The target is a bacterial phosphoglucomutase (alpha-D-glucose-1,6-bisphosphate-dependent), possibly a single domain of it.

Target sequence: MNPNHYLAVAIRYLFQNREGWSKDAMVGKTLVSSSLIDKVAADIGRKLCEVPVGFKWFVDGLFDGSMGFGGEESAGASFLCKDASVWTTDKDGIIMDLLAVEITAKTGKNPSEHHKELTDKFGTFYYARKDTPATPDQKAALGKLAPENLKADTLAGAKITAKFTKAPGNGASIGGLKVVTDKGWFAARPSGTEDMCKVYAESFVSAEHLAQIQKEAQDIVASVV

Starting binder sequence: GRRERLRRKLAEAARDLMDAVIDFKASGGDDRTRRNLEKRLEEFESAKDEFLASADEGDSEGREIEELFPRIRDAVEDLLRRYRRR

In silico complex, binder last:
């Protein structure tokens, strides 16, 4: 099963089946992760805490119980233990395999069947990551960009509803830019070691719409100097 | 090494248990799939015990498995009881 799809299934299951979690415990995700997680959090009545890339950003919330789960689609997950201790597991680790058995035994449906229920309810999410060339000047400008200086009003034909350079969940700098519409989003981050920018994009419409988001994101990154 | 081999054995037992759960539900709890599910649960517990006996330092993986195992066992046992009532 695709790890990104499994994270959404795990979130729904854990928040509905783990005792001892605060009623106010939030769902944590990194800002580059799929909006399917956002839909699941809303559907189960939980607040979303969107943080920068990196598992370190989940630690305080998991430790104090304000966050029940923290995950990133390309890495792994962390969630509260029974005794309020916290651990991080790899996306391919034995813990995720054991959780899949629990989900299956408890619900009678395997994770793929659960994911199908989610896509039947919320639609298909078209996600991609693409590295794009960026000069050192472009990387530096992206890292210092003020959202009000971005002139674009639309992204791939949809009105931009948010532009941010700090993560909504904790106010920490993302080292880049996220641009959101009601039909998709992108996030752009400079690579630390290469003349590249990492562009994460998602469309709620189609693969063709995703490609347009990626193209316009590349144009925006090229224009920030 | 030995710990990685035991981890793979536990992962395989977990997969076999998951398949047995699916087969048991699909059959409506018939005797053959019930016996297989009970067998796979025992094999899973044995693999879990063997892996945990090889772990030391009280690392987080062992503690996480100790937390998850009772949840898995209880869910499987509830499933087995649910289908006895025909």
């Amino acid at each position: 099963m695709n790890p990104n799809h499994y994270l959404a299934v795990a979130i729904r299951y854990l928040f509905q089946n783990r005792e001892g979690w605060s009623k106010d415990a939030m769902v944590g995700k990194t800002l580059v992760s799929s909006s399917l997680i956002d839909k699941v959090a809303a559907d189960i009545g939980r607040k979303l805490c969107e943080v920068p890339v990196g598992f370190k950003w989940f630690v305080d919330g998991l430790f104090d119980g304000s966050m029940g789960f923290g995950g990133e689609e390309s890495a792994g997950a962390s969630f509260l233990c029974k005794d309020a201790s916290v651990w991080t597991t790899d996306k391919d680790g034995i813990i995720m395999d054991l959780l899949a058995v629990e989900i299956t035994a408890k619900t009678g449906k395997n994770p793929s069947e659960h994911h199908k229920e989610l896509t039947d309810k919320f639609g298909t999410f078209y996600y991609a990551r693409k590295d794009t060339p960026a000069t050192p000047d472009q990387k530096a400008a992206l890292g210092k960009l003020a959202p009000e200086n971005l002139k674009a009003d639309t992204l791939a034909g949809a009105k931009i509803t948010a532009k941010f350079t700090k993560a909504p969940g904790n106010g920490a700098s993302i080292g880049g830019l996220k641009v959101v519409t009601d039909k998709g989003w992108f996030a752009a981050r400079p690579s630390g070691t290469e003349d590249m920018c990492k562009v994460y994009a998602e469309s709620f419409v189609s693969a063709e719409h995703l490609a347009q988001i990626q193209k316009e994101a590349q144009d925006i990154v090229a224009s920030v100097v | 090494g030995r710990r990685e081999r035991l981890r793979r054995k536990l992962a395989e037992a977990a997969r076999d248990l998951m398949d047995a759960v699916i087969d048991f539900k699909a059959s409506g709890g018939d005797d053959r799939t019930r016996r297989n599910l009970e067998k796979r649960l025992e094999e899973f517990e044995s693999a879990k015990d063997e892996f945990l006996a090889s772990a030391d330092e009280g690392d987080s993986e062992g503690r996480e498995i100790e937390e998850l195992f009772p949840r898995i066992r209880d869910a499987v046992e509830d499933l087995l009881r649910r289908y006895r009532r025909r």

All structures and outcomes described here are model predictions rather than experimental results.

The first step, D59G with E64M and A75G, yields a binder predicted to grip the target more firmly than the starting design. On the binder's third helix, Glu64 rests against target Trp87 and Ile95, while Met64 also reaches Phe79 and Cys81. A flexible nonpolar chain plausibly suits this hydrophobic patch better than a carboxylate. Loop position 59 makes no lasting contact either way, and Gly75 only grazes target Ala105 and Lys106, against which Ala75 packed. The mutations share the credit, and the variant becomes the running best.

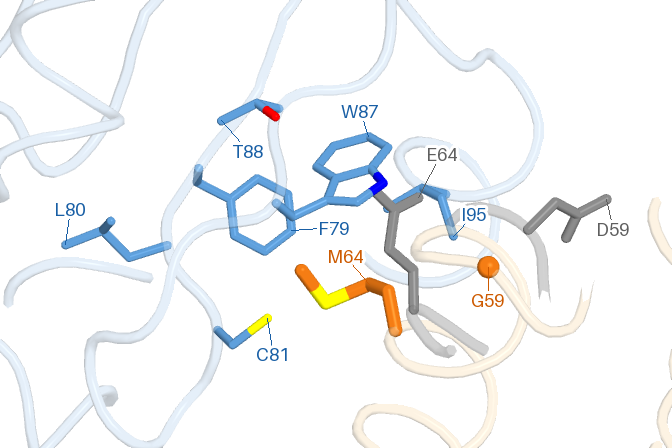
E64M and D59G are shown with target Phe79, Cys81, Trp87 and Ile95, with old side chains gray, new ones orange and target residues blue. Throughout, dashed lines are the polar contacts of just the one model drawn; the text goes by what most predictions agree on, which may be fewer bonds.

In the A11S and F44Y variant, the predicted bond with the target is about as strong as in the running best. Ser11, on the first helix, hydrogen-bonds to target Asp97, which Ala11 only brushed. On the second helix, Tyr44 lies against target Leu98 as Phe44 did, though binder Ile72 loses that contact. The added hydroxyls bring no net benefit and are not kept.

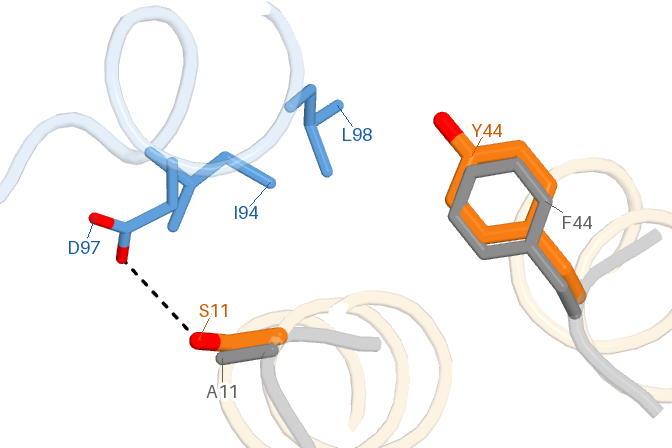
A11S and F44Y are shown with target Ile94, Asp97 and Leu98.

With R7L, M64I and I72N, predicted binding goes down sharply, and the variant cannot be placed on the target with confidence. In the running best, binder Arg7 forms a salt bridge with target Asp92, Met64 covers the Phe79 patch, and Ile72 sits against target Leu98, Val101 and Glu102. Removing the charge, substituting a shorter branched chain and putting an amide on a largely nonpolar surface could each contribute, but no new contacts are available to tell them apart.

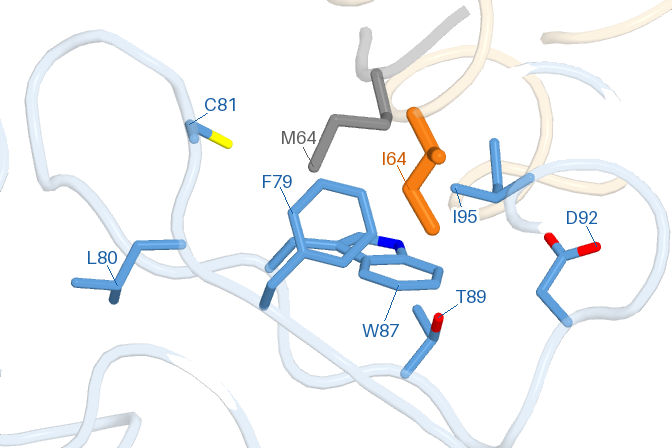
M64I is shown near target Phe79, Cys81, Trp87 and Ile95, with the variant laid onto the earlier design's pose.

Set against the running best, E67S with D74E and G75W is predicted to be weaker. The binder also docks differently: Trp75 packs against target Asp92 and Ile94 and hydrogen-bonds to Asp92, whereas Gly75 lay by Ala105 and Lys106. Ser67 gives up the contacts of Glu67 with target Cys81 and Lys82, and Glu74 loses the faint touch of Asp74 on target Lys106. The indole may be too large for the original arrangement, and the mutations are dropped.

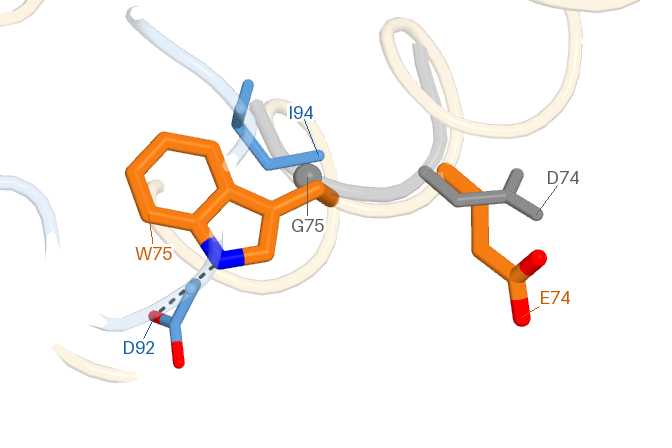
G75W and D74E are shown with target Asp92 and Ile94, with the old binder laid onto the new pose.

Per the model, binding after A14H, R63Y and L68F moves steeply downward. Binder Ala14 only skims target Leu98 and Val101, whereas His14 presses on Asp97 and Val101. Phe68 extends the contact of Leu68 with target Leu98 to Phe79, Ile95, Leu99 and Glu102. Tyr63 trades the hydrogen bond from Arg63 to the target's Val86 backbone for packing on Cys81 and Asp83. Meanwhile binder Arg7, Leu10 and Ile22 lose contacts, suggesting that the added bulk displaces the first helix.

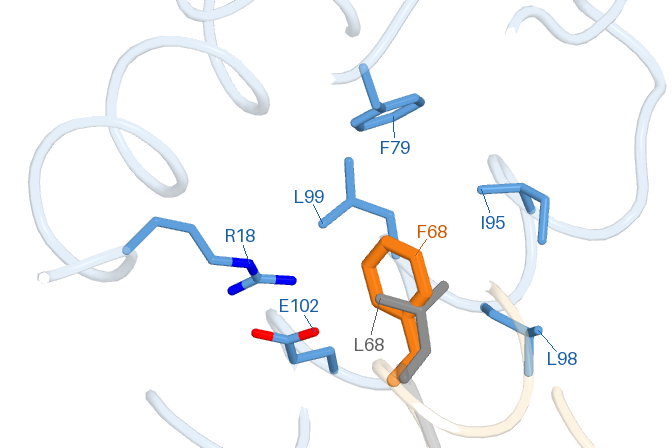
L68F is shown with target Phe79, Ile95, Leu98, Leu99 and Glu102.

For R7F with R71Y, the predicted binding verdict is unfavorable. Binder Phe7 retains the contact of Arg7 with target Ile94 but cannot form its salt bridge to Asp92. Tyr71 removes a positive charge beside target Arg18 and adds contact with Lys82, while still lying against Arg18 and Glu102. Any relief from repulsion may be outweighed by the lost salt bridge or by a ring poorly suited to these charged neighbors. The running best stands.

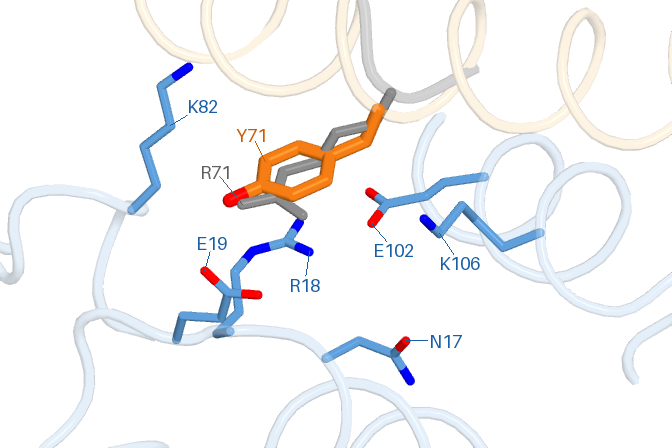
R71Y is shown with target Arg18, Glu19, Lys82 and Glu102.

E61A with E67Q yields a binder expected to grip the target about as firmly as the running best. Both third-helix glutamates lie near target acids, Glu61 by Asp92 and Glu67 by Asp83. The mutations remove those like-charge pairings, but Ala61 no longer packs on target Asp92 and Ile94, and Gln67 lets go of Cys81 and Lys82. Reduced repulsion and lost contact may cancel, and neither mutation is retained.

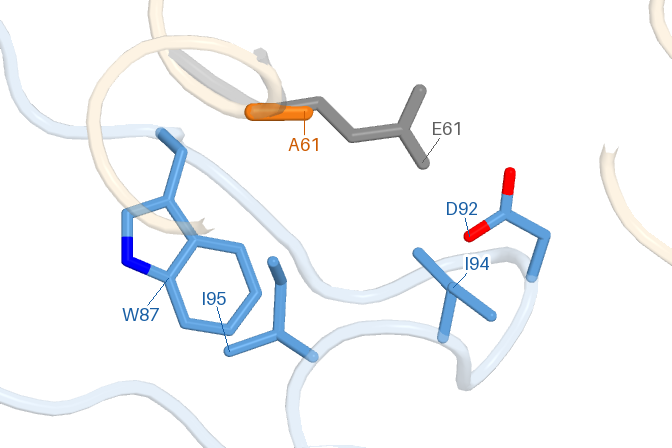
E61A is shown with target Trp87, Asp92, Ile94 and Ile95.

In the E61K and M64Y variant, the modelled bond is about as strong as in the running best. Binder Lys61 turns the repulsion with target Asp92 into a salt bridge. Tyr64 covers the same patch as Met64, reaches target Thr88, and hydrogen-bonds to Ser78 and the Phe79 backbone. However, binder Ser60, Arg63 and Ile72 lose contacts, which may offset these gains. The pair is not carried forward.

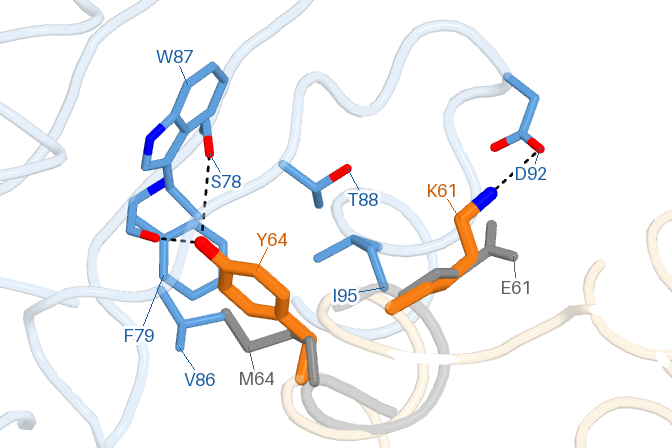
M64Y and E61K are shown with target Ser78, Phe79, Trp87, Thr88 and Asp92.

With S60G and R71S, predicted binding goes up. Binder Arg71 sits against the like-charged target Arg18, whereas Ser71 avoids it, keeps the contact with Glu102 and hydrogen-bonds to Lys82. Gly60 forfeits the hydrogen bond and packing of Ser60 with target Trp87. The contacts thus point to position 71, where a small neutral polar group appears to suit the basic surroundings, although neither mutation is tested alone. This variant becomes the running best.

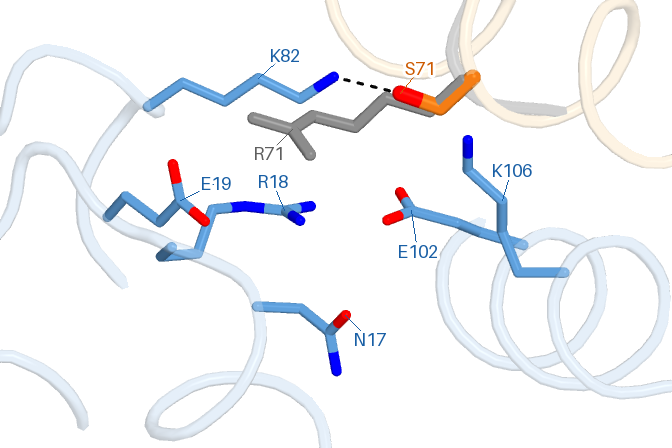
R71S is shown with target Arg18, Glu19, Lys82 and Glu102.

Against this new running best, V21I with K25V and E61L is predicted to be roughly equivalent. On the first helix, Ile21 adds target Ala105 to the Thr104 contact of Val21, while Val25 loses the hydrogen bond from Lys25 to the target's Gly108 backbone. Binder Leu61 touches target Trp87, Asp92, Ile94 and Ile95 as Glu61 did, without the charge repulsion. Small gains and losses may balance, and none of the mutations is kept.

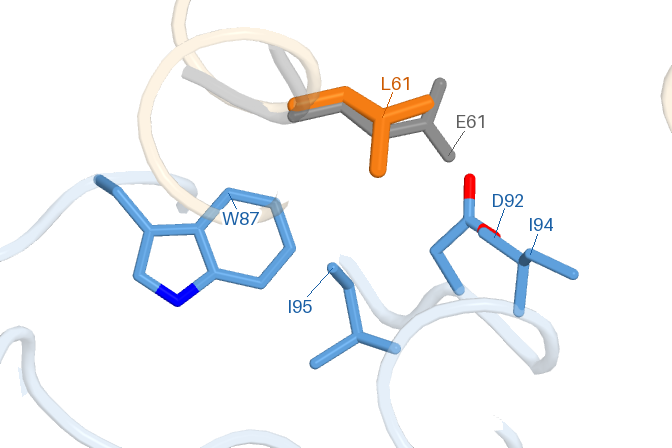
E61L is shown with target Trp87, Asp92, Ile94 and Ile95.

Per the model, binding after V21I and G58R moves neither up nor down appreciably. Binder Ile21 again reaches target Ala105 as well as Thr104, and loop position 58 has no stable contact as either glycine or arginine. The extra methyl group at position 21 therefore seems tolerated but of little value, and the running best is unchanged.

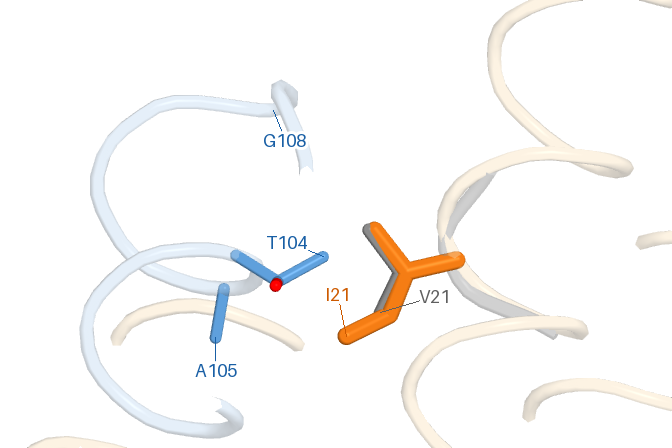
V21I is shown with target Thr104, Ala105 and Gly108.

For L10M, F44V and L68R, the computed verdict on binding is unfavorable. Binder Met10 preserves the contacts of Leu10 with target Ile94 and Leu98, but Val44 no longer reaches Leu98. Arg68 gains a salt bridge to target Glu102, yet loses the contact of Leu68 with Ile95 and brings positive charge close to Arg18 and Lys82. Repulsion and thinner hydrophobic packing probably outweigh the new ion pair, and the variant is set aside.

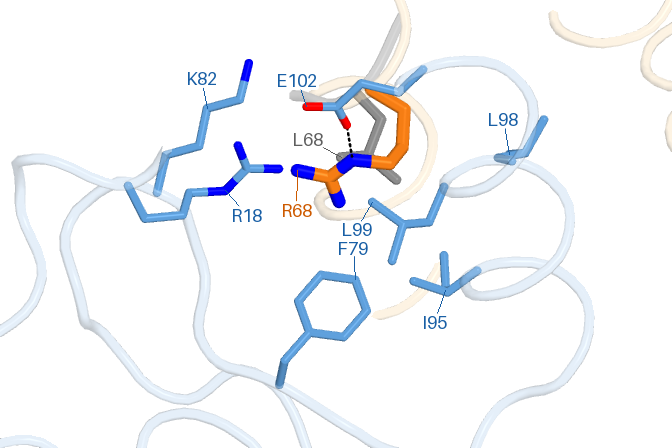
L68R is shown with target Arg18, Lys82, Ile95, Leu98 and Glu102.

A14L with I65V and G75D yields a binder predicted to grip the target far less firmly than the running best. Binder Leu14 packs against target Ile94, Asp97, Leu98 and Val101, where Ala14 made only glancing contact, but its neighbors Leu10 and Met18 lose Leu98 and Val101, respectively. As with His14, a larger residue may wedge the helix away. Val65 also loses the contact of Ile65 with target Ile95, and Asp75 presses a charged group against Ala105 and Lys106, where Gly75 left room. The individual costs are unresolved.

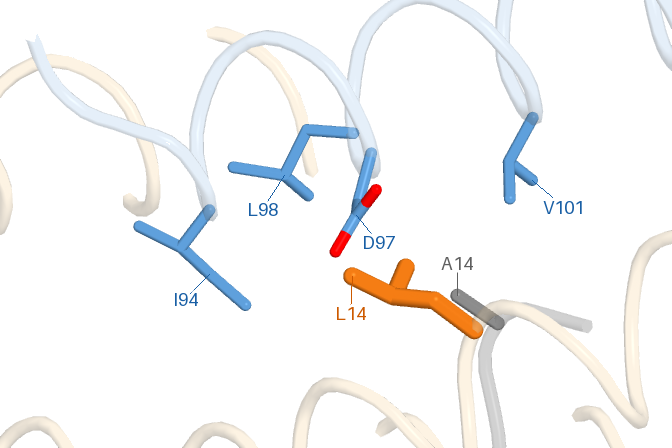
A14L is shown with target Ile94, Asp97, Leu98 and Val101.

In the F44L and L79M variant, the predicted bond is about as strong as in the running best. Binder Leu44 only brushes target Leu98, against which Phe44 packed, so full contact from this position appears dispensable. Binder Met79 remains peripheral like Leu79, grazing target Ala105 and now Gly108. Neither mutation is adopted.

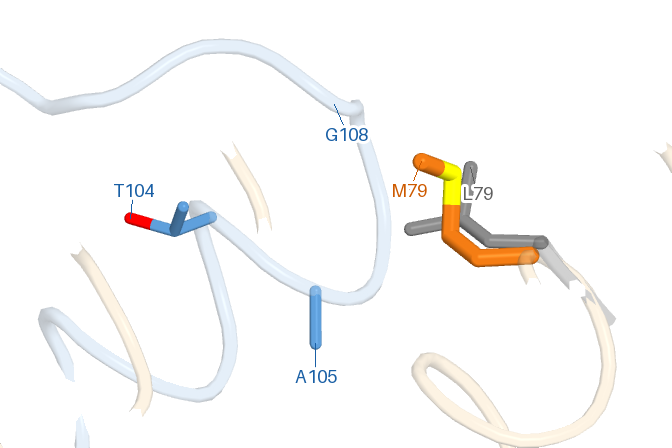
L79M is shown with target Thr104, Ala105 and Gly108.

With E61L and M64E, predicted binding goes down. Restoring glutamate at binder position 64 removes the contacts with target Phe79 and Cys81, leaving Trp87 and Ile95. Binder Leu61 keeps target Ile94 and Ile95 but exchanges Trp87 and Asp92 for Asp90. Because E61L appeared earlier in a neutral variant, M64E is the likelier cause, consistent with methionine contributing to the gain in the first step.

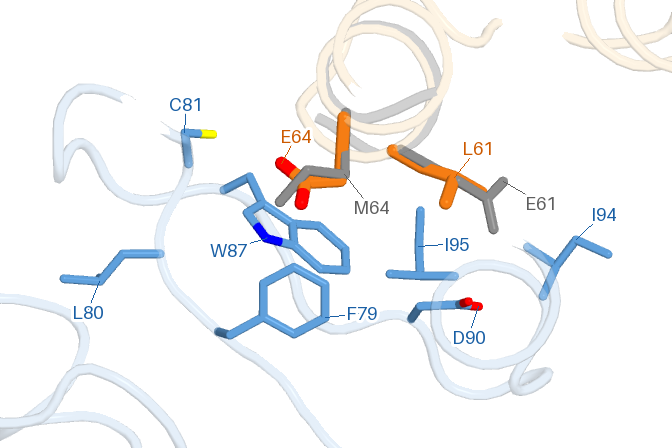
M64E and E61L are shown with target Phe79, Cys81, Trp87, Asp90 and Ile95.

The best design overall carries D59G, S60G, E64M, R71S and A75G. It has a confidently modelled interface and is predicted to bind better than the starting design.

Final binder sequence: GRRERLRRKLAEAARDLMDAVIDFKASGGDDRTRRNLEKRLEEFESAKDEFLASADEGGGEGRMIEELFPSIRDGVEDLLRRYRRR

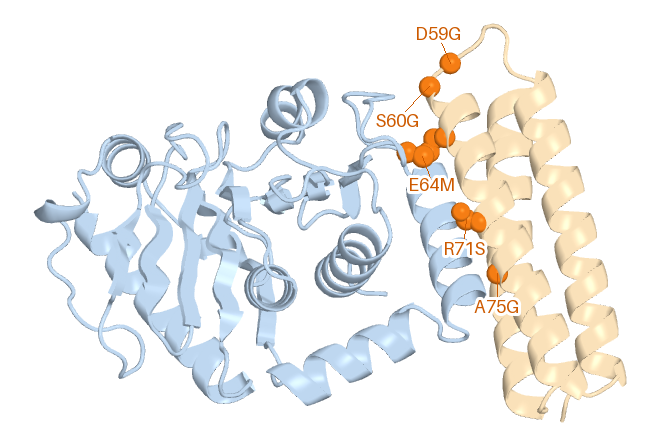
The whole final complex is shown with the target pale blue, the binder pale orange and the side chains that differ from the start as orange spheres.

The predictions favor a binder that covers the target's nonpolar helical face, formed by Ile94, Ile95, Leu98 and Val101, with medium-sized hydrophobic side chains: Leu10, Leu17, Met18, Ile65, Leu68 and Ile72. Binder Val21 and Ile22 extend the interface to target Thr104. Position 64 appears to need a long uncharged side chain that reaches target Phe79 and Cys81, with methionine retained and tyrosine apparently tolerated. A small polar residue is favored at binder position 71, beside target Arg18 and Lys82, and Arg7 is worth preserving near target Asp92 and Ile94. Binder position 61 seems to accept varied chemistry, and position 44 either an aromatic residue or leucine.

The predictions disfavor enlarging binder positions 14 and 75, placing a ring or a positive charge at 68, an acid at 64, or a polar residue at 72, although each inference rests on mutations made in combination. Added contacts, hydrogen bonds and salt bridges do not reliably improve predicted binding to this target, particularly when neighboring residues lose their packing.